The target is a DUF167 domain-containing protein from Elusimicrobiota: MGQYIKVKVHAGEKKNRFEQLAPDRFEIWVKAPAQEGRANQAVREVLAQALGVPPEQLSLVKGVTSPSKLFLKRG

The starting binder is a nanobody of 117 residues: DVQLVESGGGVVQPGGSLRLSCVASGYIGYMDIVGWYRQAPGKEREKVAHITYRGSTDYADSAKGRFTISRDESKNTVYLQMNSLRPEDTAAYYCRAADDFFPLDYWGQGTLVTVSS

Folding the sequences together gives this model.
Amino acid sequence: MGQYIKVKVHAGEKKNRFEQLAPDRFEIWVKAPAQEGRANQAVREVLAQALGVPPEQLSLVKGVTSPSKLFLKRG
Amino acid sequence: DVQLVESGGGVVQPGGSLRLSCVASGYIGYMDIVGWYRQAPGKEREKVAHITYRGSTDYADSAKGRFTISRDESKNTVYLQMNSLRPEDTAAYYCRAADDFFPLDYWGQGTLVTVSS
């Protein structure tokens, strides 16, 4: 399992949820809107819960304004 | 954008060895595949070897047992060690880095390998 995690984001949805497609691949749905990166914090929190780690261990390293995001898990 | 630059091609005798290098101008450590393709005159471009960011490798049947793909993450470089070269290995060799997720698909300009008797 690598340190990079690839996440496809669906913003502006009815509920926060996730689907794990592989150890390092997720689809995440969040209520937060996509505009101006507002979804990014919600996505980080959902991913942290899915992985069982504190959110501060996840850094968004690619895709700040894109639905295709790369997180680096530290720790 | 990422640029891929291959080197290490040349002319060798059958049974000889060459080591190809592909240096990337940007970070490619997260990509689904990084690897090598080749195209002989009059032939379609074909896979030679791939390596994933998780370290899994995949080789074409023609390369198994003779070629080894590897990478040095600190140098952002991918290698193809080619041993026991045969005339049918003569081709232009291309580096590729690709990812379906983002998506991204980068190709190098190629380096020529000639195996002559």

The site comprises the target's strand residues Y4, K6, V7, K8, R25, V61, K62, S68, K69 and L70, plus D24 in a loop. Numbering runs sequentially along each chain, with no antibody scheme, and every mutation is in the binder. All structures and effects come from computational prediction, so real binding may differ.

What happens when Y30D in CDR1 and F102D in CDR3 are made in the starting design? Predicted binding is much weaker. Y30 lay against target Y4, K62 and L70, and F102 against target K6, K62 and S68 to L70. With aspartates there, no reliable pose emerges. Negative charge might seem to suit lysines, but their long hydrocarbon stems also offer surface for rings to cover.

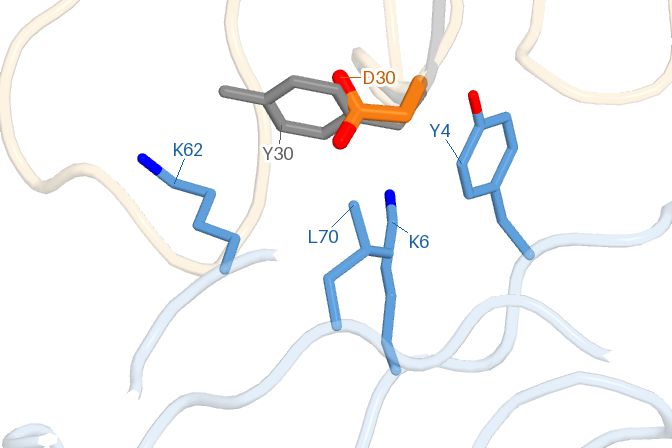
Y30D is overlaid on the earlier pose beside target Y4, K6, K62 and L70, with the old side chain gray, the new one orange and the target blue. Only one of the repeated predictions is pictured each time, with dashes for its possible hydrogen bonds; the text counts only contacts that most of the models share.

How does the starting design respond to R54S in CDR2 with F102P? The modelled interface deteriorates sharply, and the binder's placement becomes uncertain. Serine cannot form R54's salt bridge to target D24, while proline removes the aromatic ring at 102 and constrains the loop. Either could be responsible.

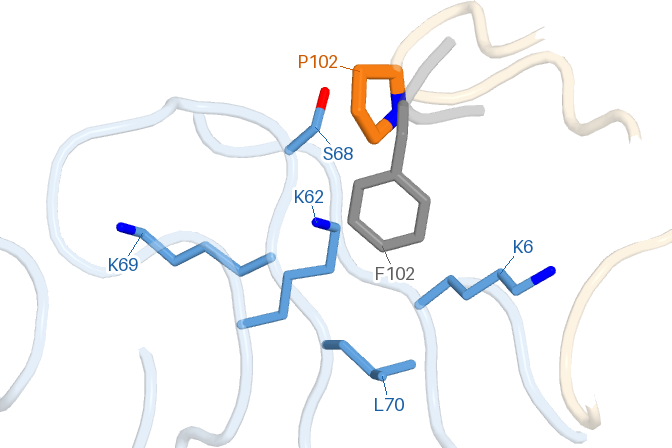
F102P is overlaid on the earlier pose near target K6, K62 and S68 to L70.

What follows from G29F, D32E and Y53L together? Predicted binding is reduced, with no dependable pose. Binder G29 had no steady contact, D32 paired with target K6 and R25, and Y53 hydrogen-bonded to target D24. Leucine cannot make that bond, though the three effects are not separable.

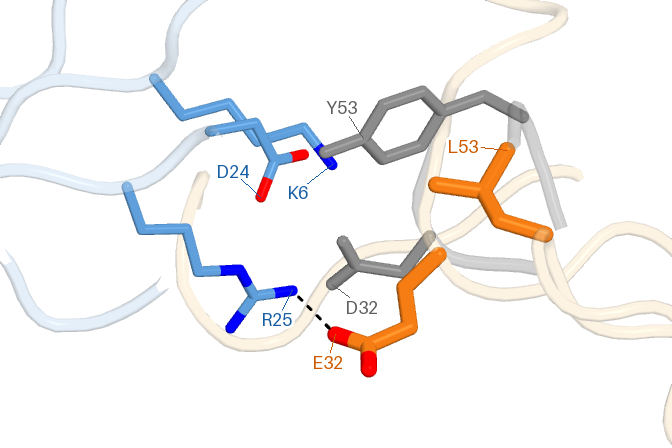
D32E and Y53L appear with target K6, D24 and R25.

What do Y53H in CDR2 and P103K in CDR3 do? Predicted binding is stronger, and both join the running best. Histidine keeps the hydrogen bond to target D24 with a smaller ring, and position 103 has no steady contact before or after. Binder Y27 loses target Y4 and binder D32 loses target R25, so the contacts do not explain the gain.

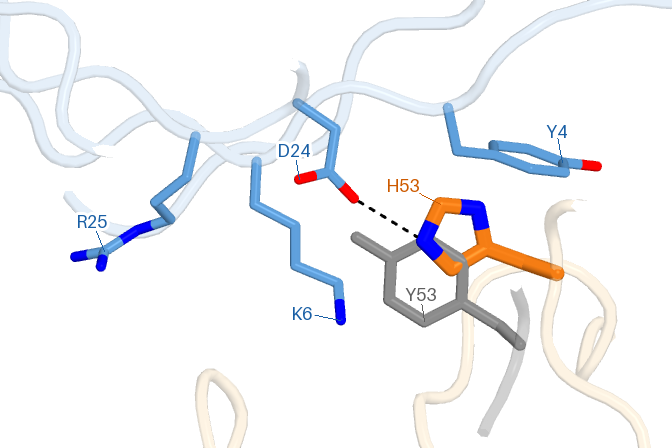
Y53H appears with target Y4, K6, D24 and R25.

How do Y27M and V34L, both in CDR1, affect this running best? The modelled interface improves, and the pair is carried forward. Methionine settles against target Y4, which Y27 had stopped touching steadily, perhaps because a flexible chain fits the ring more easily. Position 34 stays out of contact, but could act indirectly.

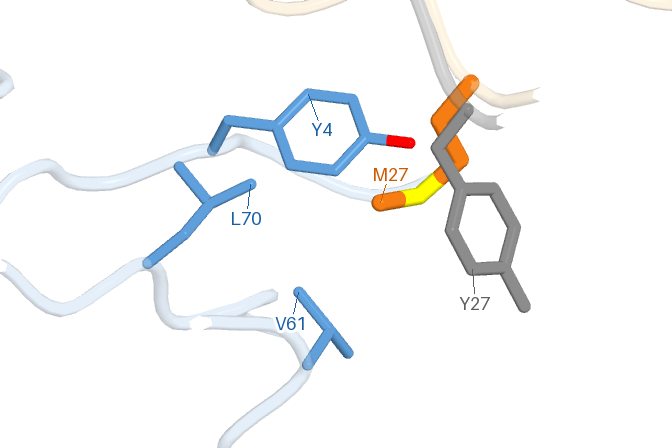
Y27M appears with target Y4, V61 and L70.

What comes of D99F and F101N in CDR3? Predicted binding is greatly reduced, and no pose can be trusted. D99 formed a salt bridge with target K6, while F101 rested on target K6, V7, K8, R25 and S68. The step removes both the acid and the ring that met K6, and a new ring at 99 evidently does not compensate.

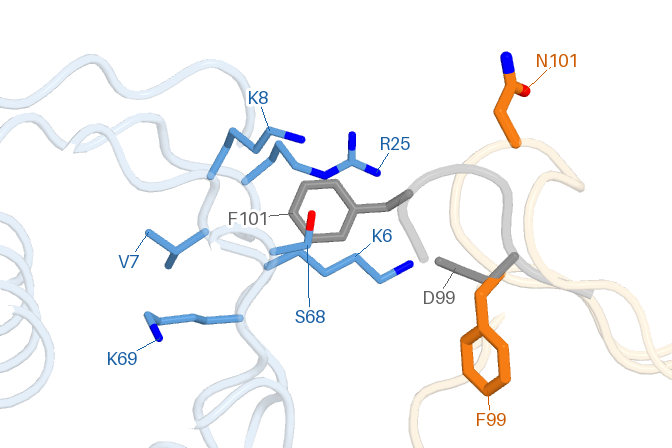
D99F and F101N are overlaid on the earlier pose near target K6 to K8, R25 and S68.

What is the effect of Y30H with D99G? Predicted binding is far weaker, and the pose is unresolved. Histidine offers less surface than tyrosine to target Y4, K62 and L70. Glycine gives up the salt bridge to target K6 and may also loosen CDR3.

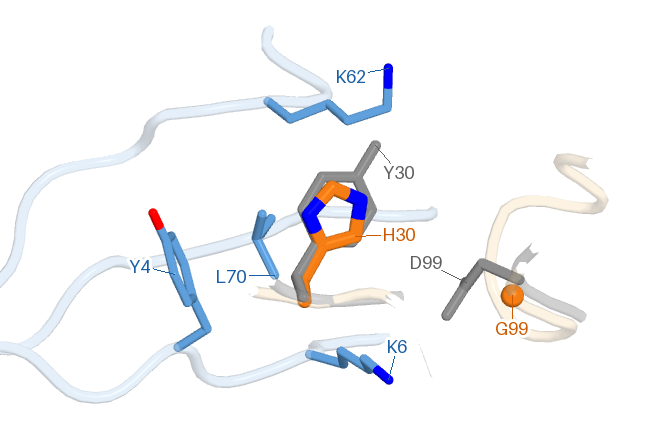
Y30H and D99G appear with target Y4, K6, K62 and L70.

How does the design fare with M27Y, Y30F and H53Y? The modelled interface deteriorates. Y27 only grazes target Y4 and V61, where methionine sat against Y4. F30 retains the tyrosine's contacts, including the backbone hydrogen bond to target K6, and Y53 still bonds to target D24. Looser packing at 27 may be the cost, but no single mutation is isolated.

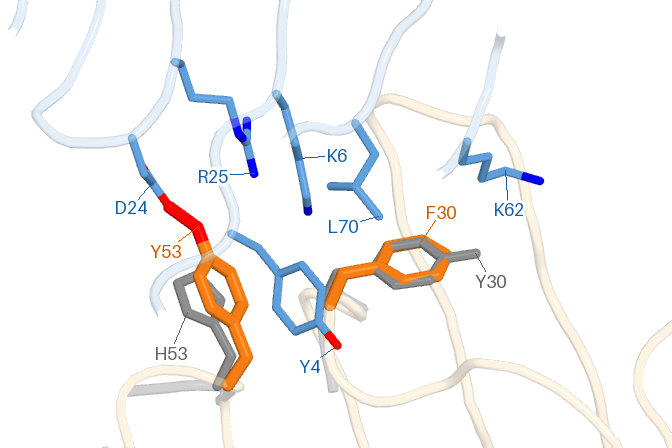
Y30F and H53Y appear with target Y4, K6, D24, K62 and L70.

What results from G29Q with F101L? Predicted binding is much reduced. Q29 gains packing against target Y4, and L101 adds a backbone hydrogen bond to target S68. However, leucine misses target V7, and neighboring binder F102 comes away from target K6. A flat ring at 101 may help seat both CDR3 residues.

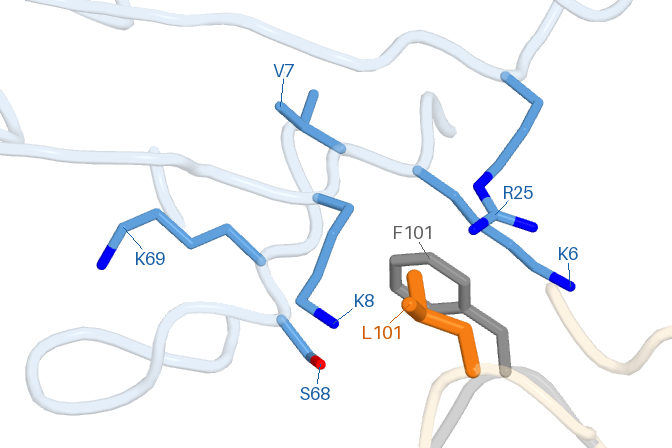
F101L appears with target K6 to K8, R25, S68 and K69.

What happens with G29F and F101Y? Predicted binding is weaker. F29, like glycine, only brushes target Y4. Y101 hydrogen-bonds to the backbone of target V7 and K8 but no longer packs against V7 or R25, while binder D32 regains its bridge to R25. The new polar contacts apparently fail to repay the lost packing.

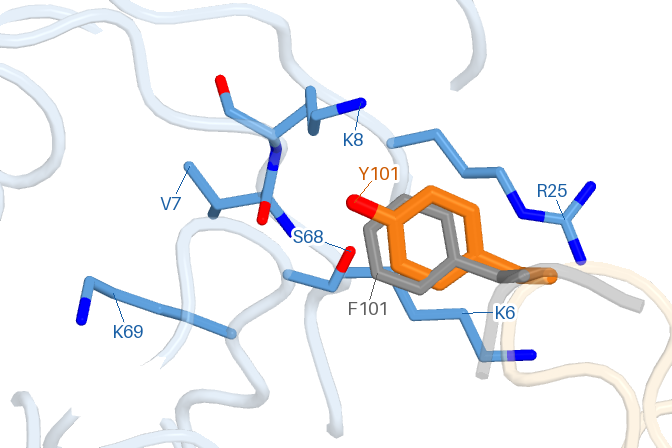
F101Y appears with target K6 to K8, R25, S68 and K69.

What do F101W and F102R do to CDR3's hold? The modelled interface deteriorates severely, leaving no credible pose. Both phenylalanines lay against target K6 and S68. Tryptophan may be too bulky there, and arginine brings positive charge toward target K6, K62 and K69.

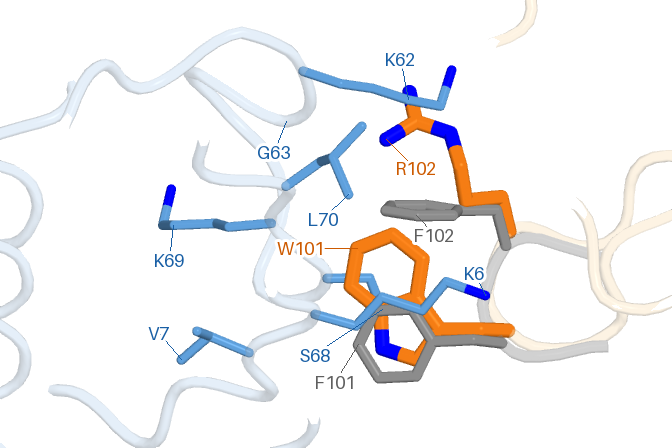
F101W and F102R are overlaid on the earlier pose near target K6, V7, K62 and S68 to L70.

How does Y30N in CDR1 fare alongside L104E in CDR3? Predicted binding is reduced. Glutamate turns a glancing contact with target K62 into a salt bridge. Asparagine keeps target Y4, L70 and the backbone bond to K6 but no longer covers K62, and the smaller side chain may cost more than the bridge supplies.

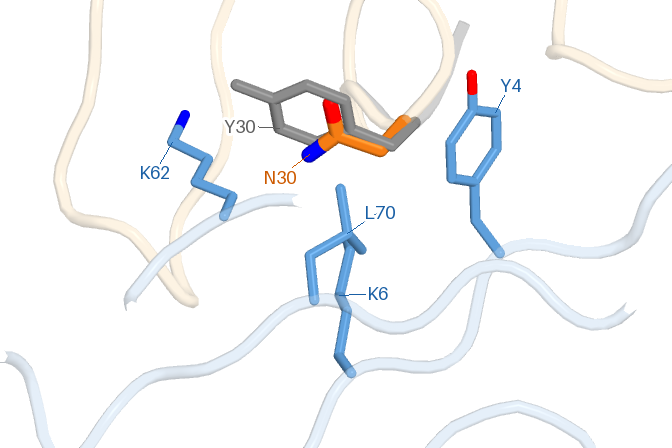
Y30N appears with target Y4, K6, K62 and L70.

What follows from H53E with F102L? Predicted binding is substantially weaker. E53 loses the bond to target D24, as might be expected of two acids. L102 keeps target K6 and S68 but lets go of K62, K69 and L70. The neighbors shift too: binder Y30 leaves target K62, binder F101 trades target S68 for L21, and binder K103 comes close to the like-charged target K8.

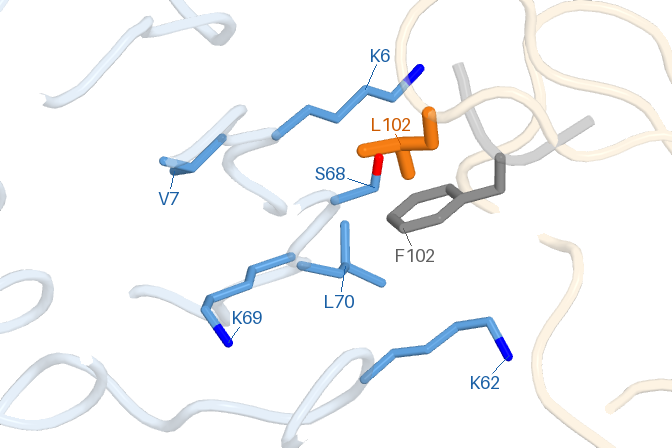
F102L appears with target K6, V7, K62 and S68 to L70.

What is the result of G29P with Y30R? The modelled interface deteriorates markedly. P29 merely skims target L70. R30 makes only faint contact with target K6, losing the tyrosine's packing and backbone hydrogen bond. Nearby target lysines may repel arginine, and proline may distort CDR1.

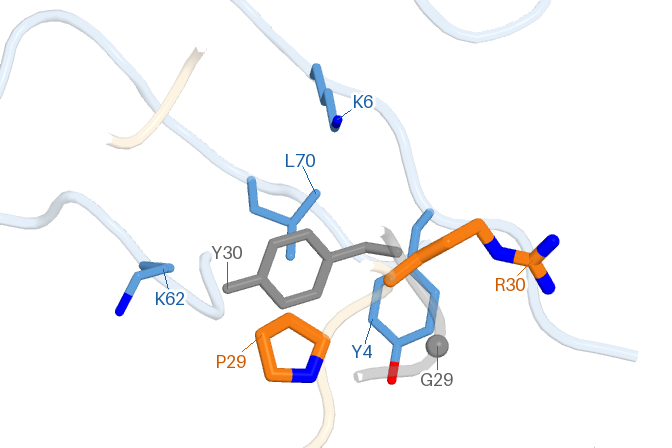
G29P and Y30R appear with target Y4, K6, K62 and L70.

How does the running best respond to G29Q and D32Y? Predicted binding is weaker. Glutamine again lies against target Y4, while tyrosine replaces a salt bridge to target K6 with a marginal touch. Removing an acid beside this basic patch is a plausible cause.

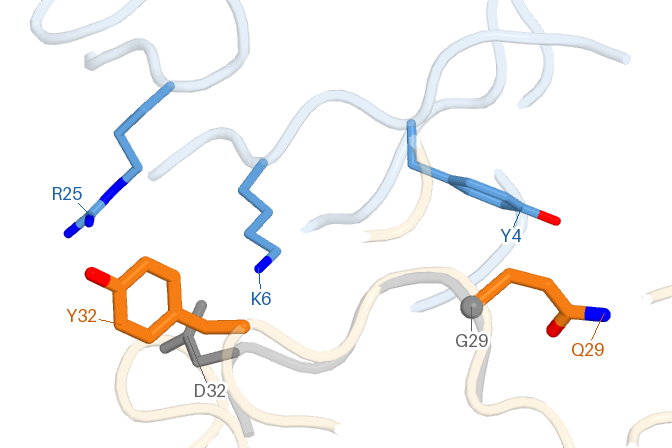
G29Q and D32Y appear with target Y4, K6 and R25.

What comes of combining G29F, D32E and L104E? Predicted binding is improved, and all three enter the running best. F29 hardly meets target Y4, and E32 keeps its charge but loses the bridge to target K6. E104 gains a bridge to target K62, this time with binder Y30 intact. That bridge is the likeliest benefit, although each of these mutations has also appeared in a losing combination.

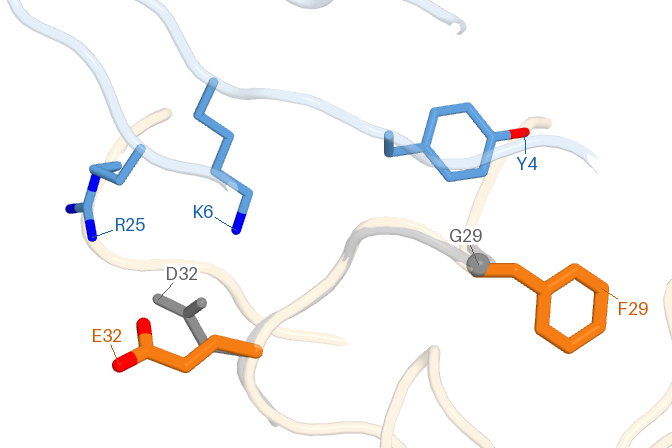
G29F and D32E appear with target Y4, K6 and R25.

What do F29L and E104P then do? Predicted binding is far weaker, and the binder has no well-defined position. F29 had little contact with target Y4 to lose. Proline at 104 removes the bridge to target K62 and may bend CDR3, making it the more obvious suspect.

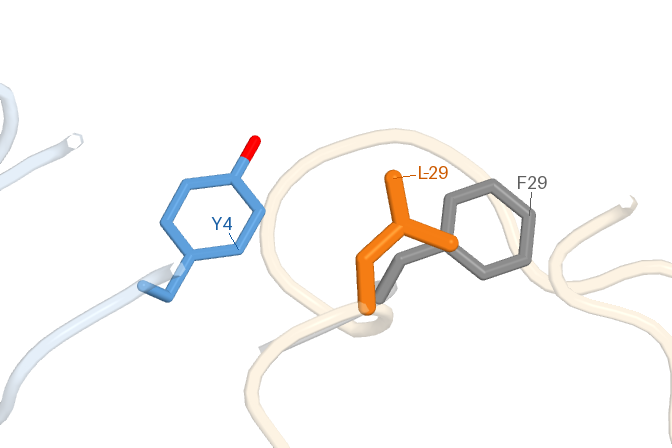
F29L appears with target Y4.

What is the effect of Y30N, D99S and F101H? Predicted binding is heavily reduced, with no convincing pose. All three original residues met target K6, through a backbone bond, a salt bridge and ring packing respectively. The replacements are polar, but offer neither the negative charge nor as much nonpolar surface.

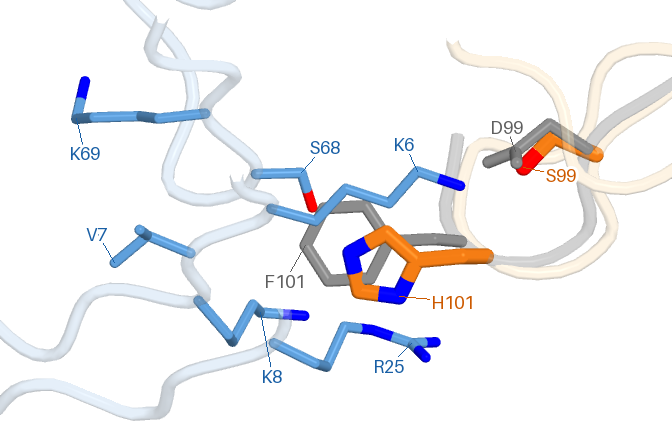
D99S and F101H are overlaid on the earlier pose near target K6 to K8, R25 and S68.

What happens when F29L is paired with Y30K? The modelled interface deteriorates greatly. L29 has no steady contact. K30 keeps target Y4 but loses K62, L70 and the backbone bond to K6, and binder F102 also slips off K6. Like arginine, lysine seems poorly matched to this positively charged surface.

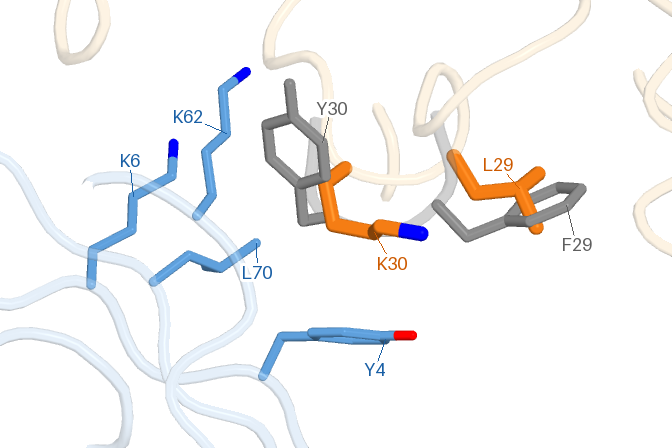
F29L and Y30K appear with target Y4, K6, K62 and L70.

The best design overall carries Y27M, G29F, D32E, V34L, Y53H, P103K and L104E. Its predicted binding is far stronger than that of the starting design, and its interface is modelled with confidence. Its sequence is: DVQLVESGGGVVQPGGSLRLSCVASGMIFYMEILGWYRQAPGKEREKVAHITHRGSTDYADSAKGRFTISRDESKNTVYLQMNSLRPEDTAAYYCRAADDFFKEDYWGQGTLVTVSS

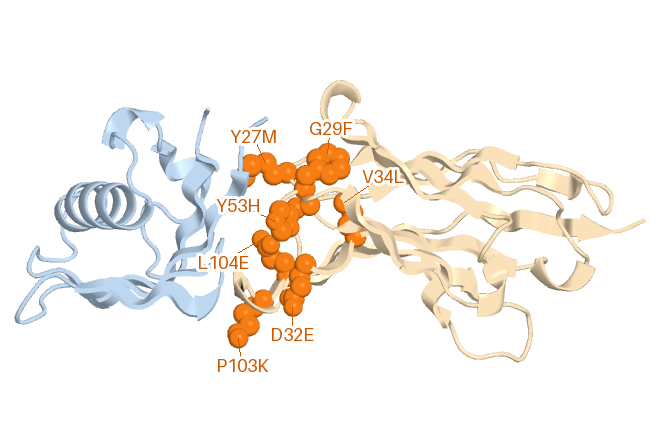
The whole final complex shows the target in pale blue and the binder in pale orange, with side chains that differ from the start as orange spheres.

Against this target, the predictions favor aromatic rings laid over a lysine-rich surface, with acids alongside. Binder Y30 covers target Y4, K62 and L70 and bonds through its backbone to K6. Binder F101 covers target K6 to K8, R25 and S68, and binder F102 covers target K6, K62 and S68 to L70. Binder D99 and E104 pair with target K6 and K62 respectively, while binder H53 supplies a hydrogen bond to target D24.

The predictions disfavor combinations that shrink those three rings or replace them with charged residues, remove the acid at 99, or put an acid at 53. Even close aromatic substitutes at 30 and 101 appear only in designs with weaker predicted binding, as do all newly introduced prolines. Because every step changes several residues, these preferences are inferences from recurring patterns.